The target is an anti-sigma factor antagonist from Catenuloplanes, possibly one domain of it: MEIASELSPEPVPGGPLVVVTIEGDIDYTNSDEMAGEIWNVLARHAPAAIRVDLAEATFIDSTGLGALIAAYRAAADAGCVFTVAAPSPAFRRVLSITGLSDLFGVEDPREPAAPQRTVER

The starting binder is a nanobody: QVQLVESGGGLVQAGGSLRLSCAASGFTFSDAIFAWYRQAPGKEREWVAAIINDGDFMKYADSVKGRFTISRDNAKNTVYLQMNSLKPEDTAVYYCYVFVDRDYWGQGTQVTVSA

A model of the two together, with the target as the first chain:
């Protein structure tokens, strides 16, 4: 896994956006590293938003997804909007099946146009 | 080899309760993400609830919030769905789902809620 964080020039409400780019596999061998980088971004930049870009991610297992959820919770606690961009078709399906698409701002193609989305408890 | 064995389905009157169990084997239970799904006759499968690796993050569909509770027992490698205040519209086959390296599905257990 390669991971890089960059301040984005894209304007967002409340302050800066940090884009975290991930390349390769996310599994139990490196999921703590990914969560740690998100923590470092929150501490160093106090961003208004974090976008995790998965365009170059090749594989994500349950420990990788668990680390993304931990990162989401850390961002939410800091008042930071957390989103995931460019999930693979396979990973998008996992998010849809587990009911986690809306947590990460990922559109669920199985969701009907009118119904209210499931909300977090 | 991953195995999911569902149990606890049956026939119950409206307002009643059931507890579904999903016994899991063949993977590291604590690393997995579990969900319950249901499918009523002639309808699309519907997500019901999910429980995340460490068991302190749970998410529910709006239609079941306040009535259903997902939980896990790591000592028994088992996930539960406690279903209270059951309604006829809860009638469905309920499926256990797990994500580890990929997705795995149980065979399903029938829940029937009579008026």
């Amino acid at each position: 896994m390669e991971i890089a964080s960059e301040l984005s020039p894209e304007p967002v409400p409340g302050g800066p956006l940090v884009v975290v780019t991930i390349e390769g596999d996310i599994d139990y061998t490196n999921s703590d590293e990914m969560a740690g980088e998100i923590w470092n971004v929150l501490a160093r930049h106090a961003p208004a938003a974090i976008r995790v870009d998965l365009a170059e991610a090749t594989f994500i297992d349950s420990t990788g997804l668990g680390a993304l959820i931990a990162a989401y919770r850390a961002a939410a606690d800091a008042g930071c909007v957390f989103t995931v961009a460019a999930p693979s078709p396979a990973f998008r399906r996992v998010l849809s099946i587990t009911g986690l698409s809306d947590l990460f701002g990922v559109e669920d193609p199985r969701e009907p146009a009118a119904p209210q989305r499931t909300v977090e408890r | 080899q991953v195995q999911l064995v569902e149990s606890g389905g049956g026939l119950v009157q409206a307002g009643g309760s059931l507890r579904l169990s999903c016994a899991a084997s063949g993977f590291t239970f604590s690393d997995a993400i579990f969900a319950w799904y249901r499918q009523a006759p002639g309808k699309e499968r519907e997500w019901v609830a999910a429980i995340i690796n460490d068991g302190d993050f749970m998410k529910y569909a709006d239609s079941v919030k306040g009535r259903f509770t997902i939980s896990r027992d790591n000592a028994k490698n088992t996930v539960y769905l406690q279903m209270n205040s059951l309604k006829p519209e809860d009638t469905a086959v309920y499926y256990c789902y797990v994500f580890v390296d990929r997705d795995y599905w149980g065979q399903g257990t029938q829940v029937t809620v009579s008026a």

Residues are numbered sequentially along each chain, not by an antibody scheme. Every structure and binding effect here is a computed prediction, not a measurement.

The site is mostly helical, taking in the target's Ser62 to Arg73, Arg93 to Thr98 and Leu100 to Leu103, with loop residues Phe59 to Asp61 and Gly99. The nanobody meets it with all three CDR loops and part of its framework. Each mutant is compared with the parent sequence, meaning the best design so far.

What happens with Ala32Gly in CDR1 and Asp101Pro in CDR3? The mutant is predicted to bind worse. Proline settles against the target's Phe59, which aspartate only grazed, but glycine gives up a faint touch on the target's Ser62. The binder shifts, and its Asp56 loses a salt bridge to the target's Arg73. Both edits alter backbone flexibility, which may explain the movement.

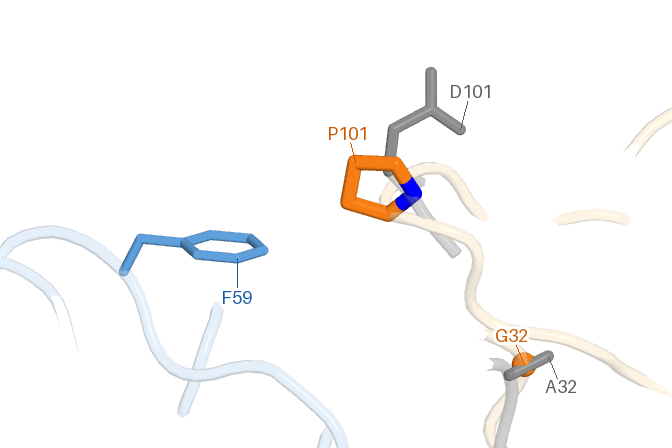
Asp101Pro and Ala32Gly near the target's Phe59, with the old binder laid onto the new pose; old side chains are gray, new ones orange and target residues blue. Each close-up shows one of several predicted models, with close polar atoms joined by dashes; the text goes by what most predictions agree on, which may be fewer bonds.

How about Phe57Val in CDR2 with Phe99Tyr in CDR3? Predicted affinity decreases sharply. Phe57 lay against the target's Ile69, Arg73, Leu103 and Glu120, and valine reaches only Ile69. Tyr99 gains a hydrogen bond to the target's Ile60 backbone but loses its Leu65, and the pose moves. The new bond is probably poor compensation for the lost hydrophobic packing.

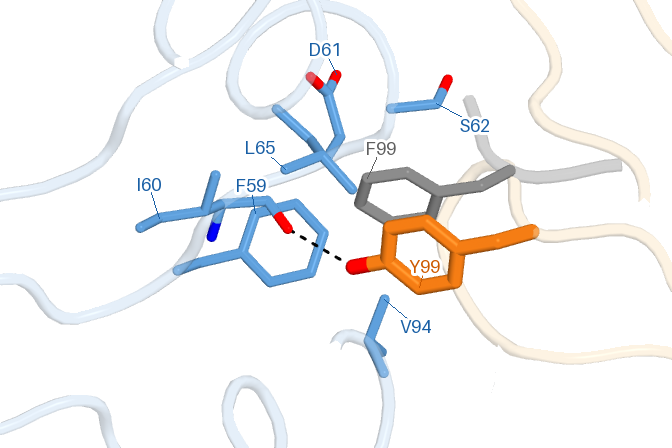
Phe99Tyr among the target's Ile60, Asp61, Ser62, Leu65 and Val94.

What do Gly55Val in CDR2 and Asp101Thr and Asp103Glu in CDR3 do together? Predicted affinity is about unchanged. Thr101 rests on the target's Phe59, Glu103 keeps the salt bridge to its Arg93, and Val55 brushes its Arg73. As the pose shifts, the binder's Asp56 loses its salt bridge, so gains and losses may cancel.

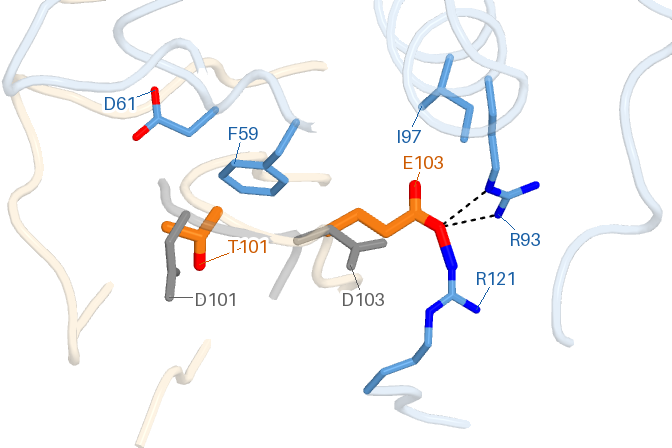
Asp103Glu and Asp101Thr with the target's Phe59, Asp61 and Arg93.

And Ile52Leu with Asn53Arg, both in CDR2? The pair is expected to hurt. Leucine meets the target's Ile69 as isoleucine did, while arginine trades a light touch on the target's Gly66 for one on Thr63. The pose shifts, but the contacts offer no clear explanation.

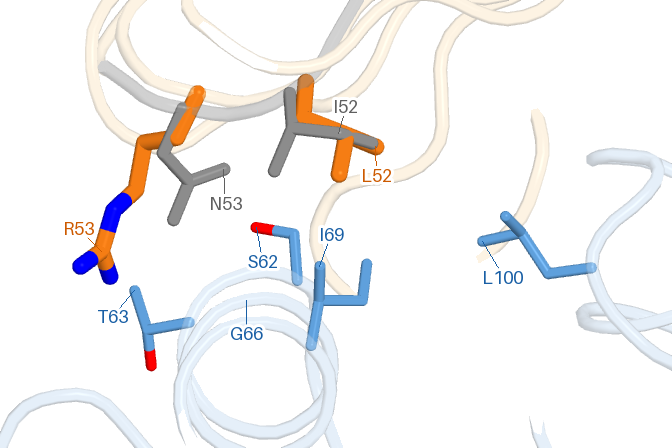
Ile52Leu and Asn53Arg near the target's Thr63, Gly66 and Ile69.

What if Asp31Ile in CDR1 accompanies Asp101Thr? This mutant is predicted to bind better and becomes the parent sequence. In a shifted pose, Ile31 keeps the backbone hydrogen bond to the target's Ser62 and the contact with Thr63, while Thr101 again rests on the target's Phe59. Both edits remove a negative charge near the target's Asp61, which may ease repulsion.

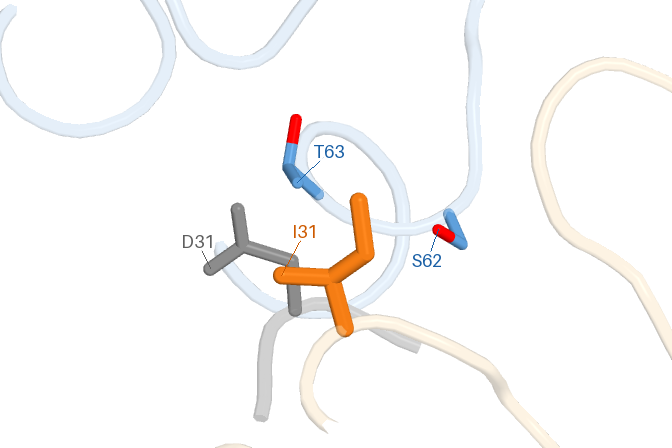
Asp31Ile beside the target's Ser62 and Thr63.

How does Phe57Tyr fare alongside Tyr97Lys in CDR3? Predicted affinity falls steeply, and no reliable pose emerges. Phe57 covered the target's Ile69, Arg73 and Leu103, and Tyr97 covered its Ile97 and Thr98. Adding a hydroxyl at one largely nonpolar patch and a charge at the other could make both costly to bury.

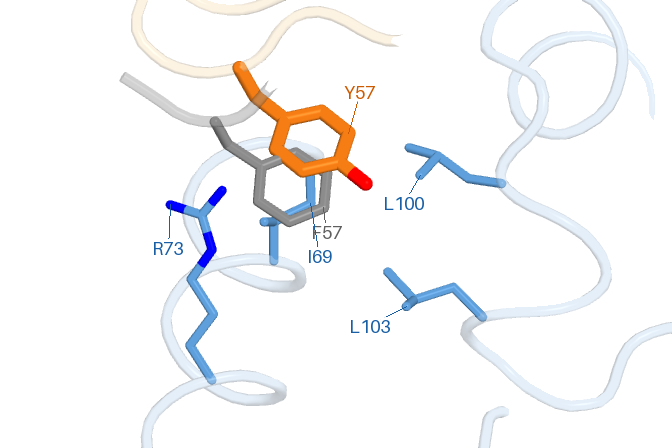
Phe57Tyr with the target's Ile69, Arg73, Leu100 and Leu103.

What comes of Ile33Val and Ala35Tyr in CDR1? They are expected to hurt badly, and the binder cannot be placed with confidence. Ile33 sat against the target's Ser62 and Leu65, while Ala35 just reached its Ile97. Valine may leave a gap, and tyrosine may not fit where alanine did.

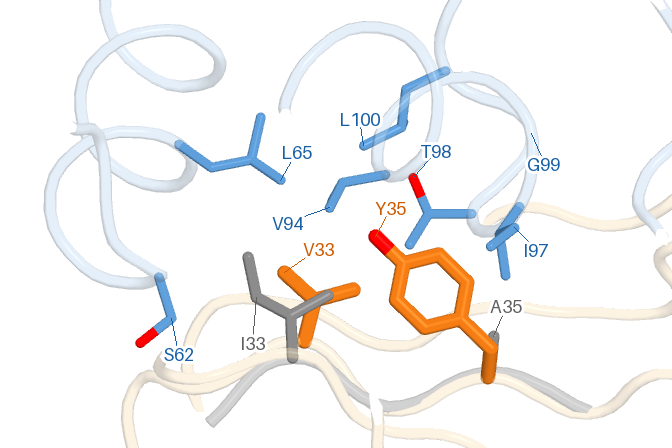
Ile33Val and Ala35Tyr laid onto the earlier design's pose, near the target's Ser62, Leu65 and Ile97.

What about Ile31Val with Tyr97Arg? The mutant is predicted to bind worse. Val31 keeps the backbone bond to the target's Ser62 but no longer reaches Thr63. Arg97 holds the target's Ile97 but not Thr98, and the binder's Trp105 loses that isoleucine. New contacts nearby, including a hydrogen bond from the binder's Tyr37, apparently do not make up the difference.

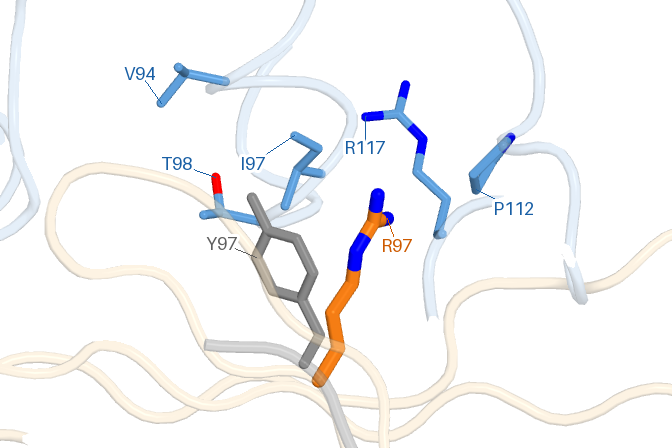
Tyr97Arg beside the target's Val94, Ile97 and Thr98.

Where do Ile33Thr and Phe99Asp lead? To a large drop in predicted affinity, with no dependable pose. Both original side chains pressed on the target's Ser62 and Leu65, and Phe99 also on its Asp61 and Val94. Polar replacements probably strip this hydrophobic cover, and aspartate could repel Asp61.

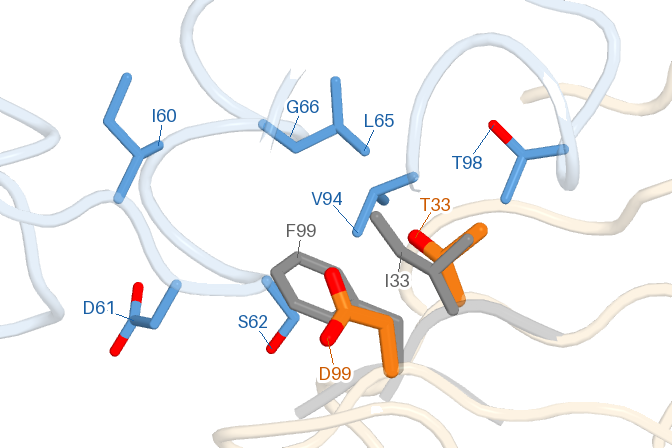
Phe99Asp and Ile33Thr laid onto the earlier design's pose, near the target's Asp61, Ser62, Leu65 and Val94.

What is the effect of Ile31Leu, Asp54Gly in CDR2 and Val100Ser in CDR3? Together they are expected to hurt. Leu31 keeps isoleucine's contacts, and Ser100 still hydrogen-bonds through its backbone to the target's Ser62. Gly54 drops a faint touch on the target's Gly66, and the binder's Thr101 leaves the target's Phe59. Looser loops are one possible cause.

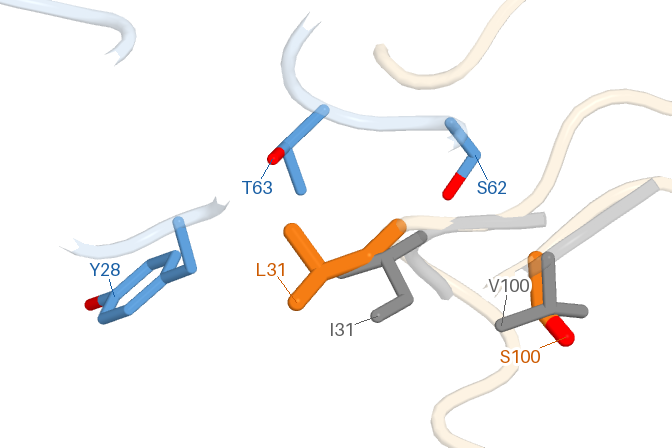
Ile31Leu and Val100Ser with the target's Tyr28, Ser62 and Thr63.

What happens when Gly55Ile joins Asp103Glu? Predicted affinity holds roughly level. Ile55 reaches the target's Ile69 and bonds through its backbone to Arg73, where glycine had no lasting contact. Glu103 forms a salt bridge with the target's Arg93, which aspartate lacks in this parent sequence. The binder's Phe99, however, slips off the target's Leu65, perhaps offsetting these gains.

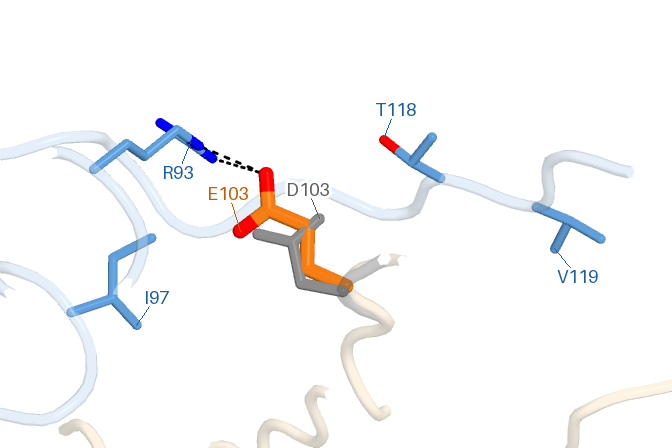
Asp103Glu near the target's Arg93 and Ile97.

And Gly55Val with Arg102Gly and Asp103Glu in CDR3? Predicted affinity increases, and all three edits enter the parent sequence. Val55 meets the target's Ile69 and bonds through its backbone to Arg73. Glu103 pairs with the target's Arg93 and leans on Val94, while this time the binder's Phe99 keeps its contacts. Neither arginine nor glycine at 102 steadily touches the target, so any benefit there is probably indirect, through loop shape or charge.

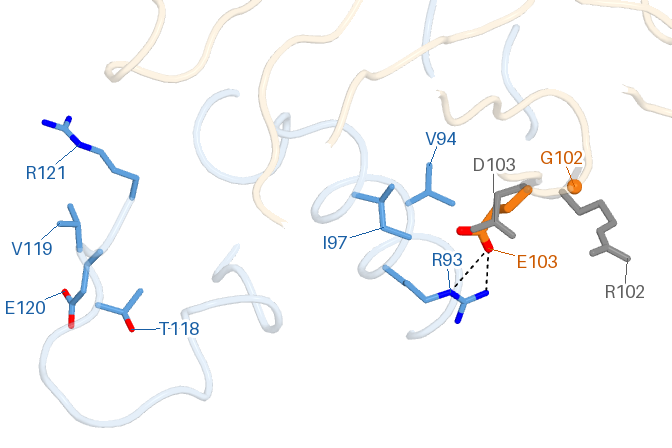
Asp103Glu and Arg102Gly with the target's Arg93, Val94 and Ile97.

How do Ala35Trp, Tyr97Phe and Val100Tyr compare? The mutant is predicted to bind far worse and has no trustworthy pose. The binder's Ala35 and Tyr97 faced the target's Ile97 and Thr98, and its Val100 bonded to the target's Ser62. Crowding by a large ring at 35 would fit the earlier tyrosine result, though neither was tested alone.

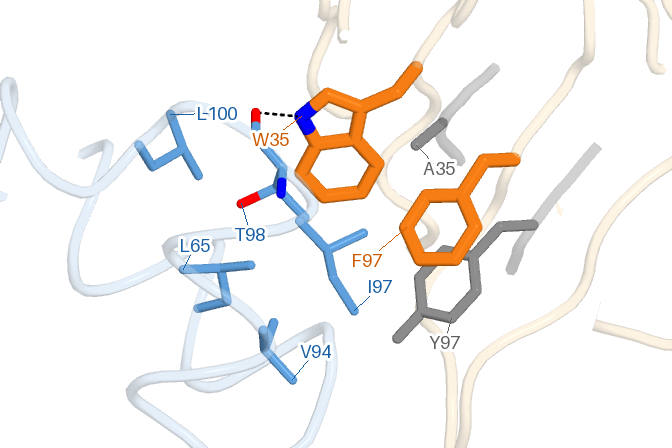
Tyr97Phe and Ala35Trp near the target's Val94, Ile97 and Thr98.

What follows from Ile31Leu with Val55Trp and Asp56Glu in CDR2? Predicted affinity decreases. Leu31 again preserves its contacts, but neither Trp55 nor Glu56 stays on the target. Both backbone bonds from these positions to the target's Arg73 vanish, as does valine's contact with Ile69. The larger side chains may keep the loop from lying close to the helix.

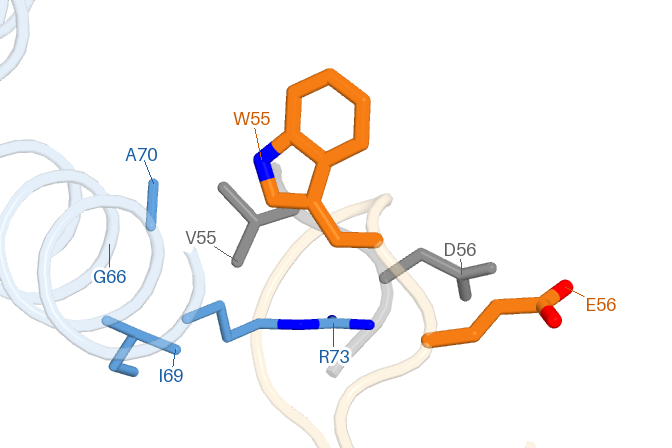
Val55Trp and Asp56Glu near the target's Gly66, Ile69, Ala70 and Arg73.

What about Phe99Gln with Glu103Met? These edits are expected to hurt severely, leaving the pose uncertain. Glutamine replaces the ring that covered the target's Leu65 and Val94, and methionine cannot form glutamate's salt bridge with the target's Arg93. CDR3 plausibly loses a hydrophobic anchor and a charged one at once.

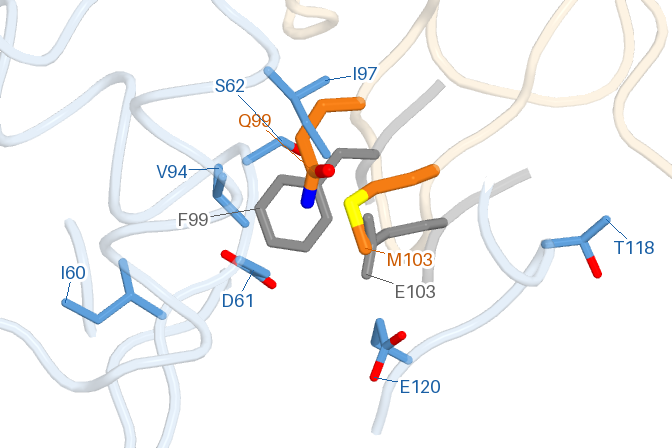
Phe99Gln and Glu103Met with the target's Asp61, Ser62, Val94 and Ile97.

What do Ile52Ala and Asp54Ser do in CDR2? They are expected to help, and the parent sequence takes both. Ala52 gives up isoleucine's contact with the target's Leu100 and only grazes Ile69. Ser54 brushes the target's Gly66, where aspartate had no lasting contact. These contacts do not explain the gain, though less bulk and charge may let the loop settle.

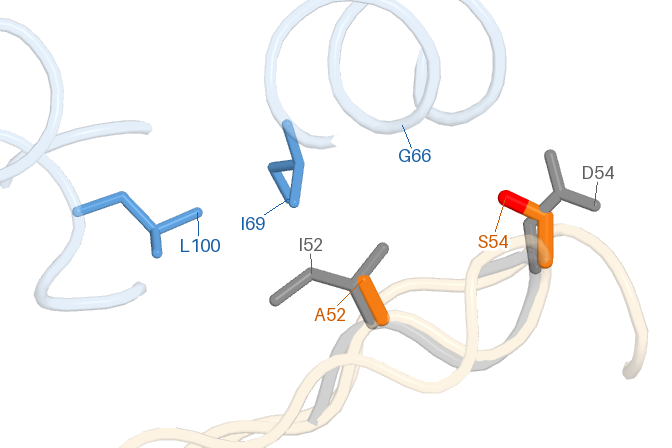
Ile52Ala and Asp54Ser near the target's Gly66, Ile69 and Leu100.

How does Asn53Gly fare with Val100Ala? The mutant is predicted to bind worse. Position 53 has no stable target contact before or after. Ala100 keeps the backbone-to-backbone bond with the target's Ser62 but loses valine's other bond to it, and the bond to the target's Arg73 passes from the binder's Val55 to Asp56. The smaller residues may hold the loops less firmly.

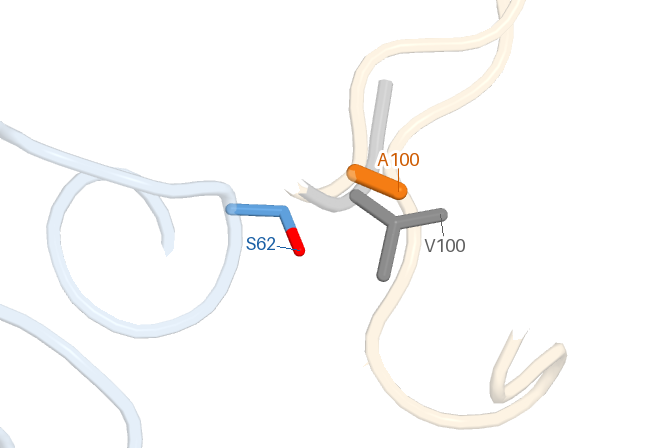
Val100Ala beside the target's Ser62.

The best design overall carries Asp31Ile, Ile52Ala, Asp54Ser, Gly55Val, Asp101Thr, Arg102Gly and Asp103Glu. It is predicted to bind far better than the start, with a confidently modelled interface.

Its sequence is: QVQLVESGGGLVQAGGSLRLSCAASGFTFSIAIFAWYRQAPGKEREWVAAIANSVDFMKYADSVKGRFTISRDNAKNTVYLQMNSLKPEDTAVYYCYVFVTGEYWGQGTQVTVSA

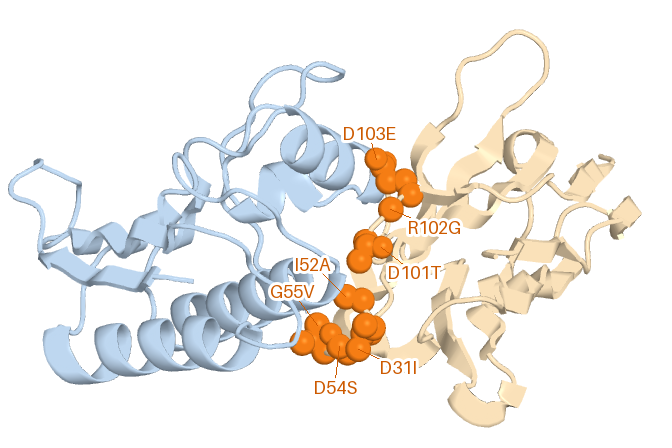
The final complex, with the target pale blue, the binder pale orange and side chains that differ from the start as orange spheres.

What does this target want from a binder? Since edits always came in groups, the lessons for single positions are inferences. The predictions favor hydrophobic cover: the binder's Ile33 and Phe99 over the target's Leu65, Phe57 over its Ile69 and Leu103, and Tyr97, Tyr37, Trp47 and Trp105 around its Ile97 and Thr98. Polar links surround this core, from the backbones of the binder's Ile31 and Val100 to the target's Ser62, from Val55 to its Arg73, from Lys59 to its Asp102, and from Glu103 to its Arg93.

At the edges, the predictions favor modest, uncharged binder side chains: isoleucine at 31, valine at 55, threonine at 101, and small residues at 52, 54 and 102. They argue against large rings at 35, 55 or 100, positive charge at 97, and shrinking or adding polarity to the side chains at 33, 57 and 99.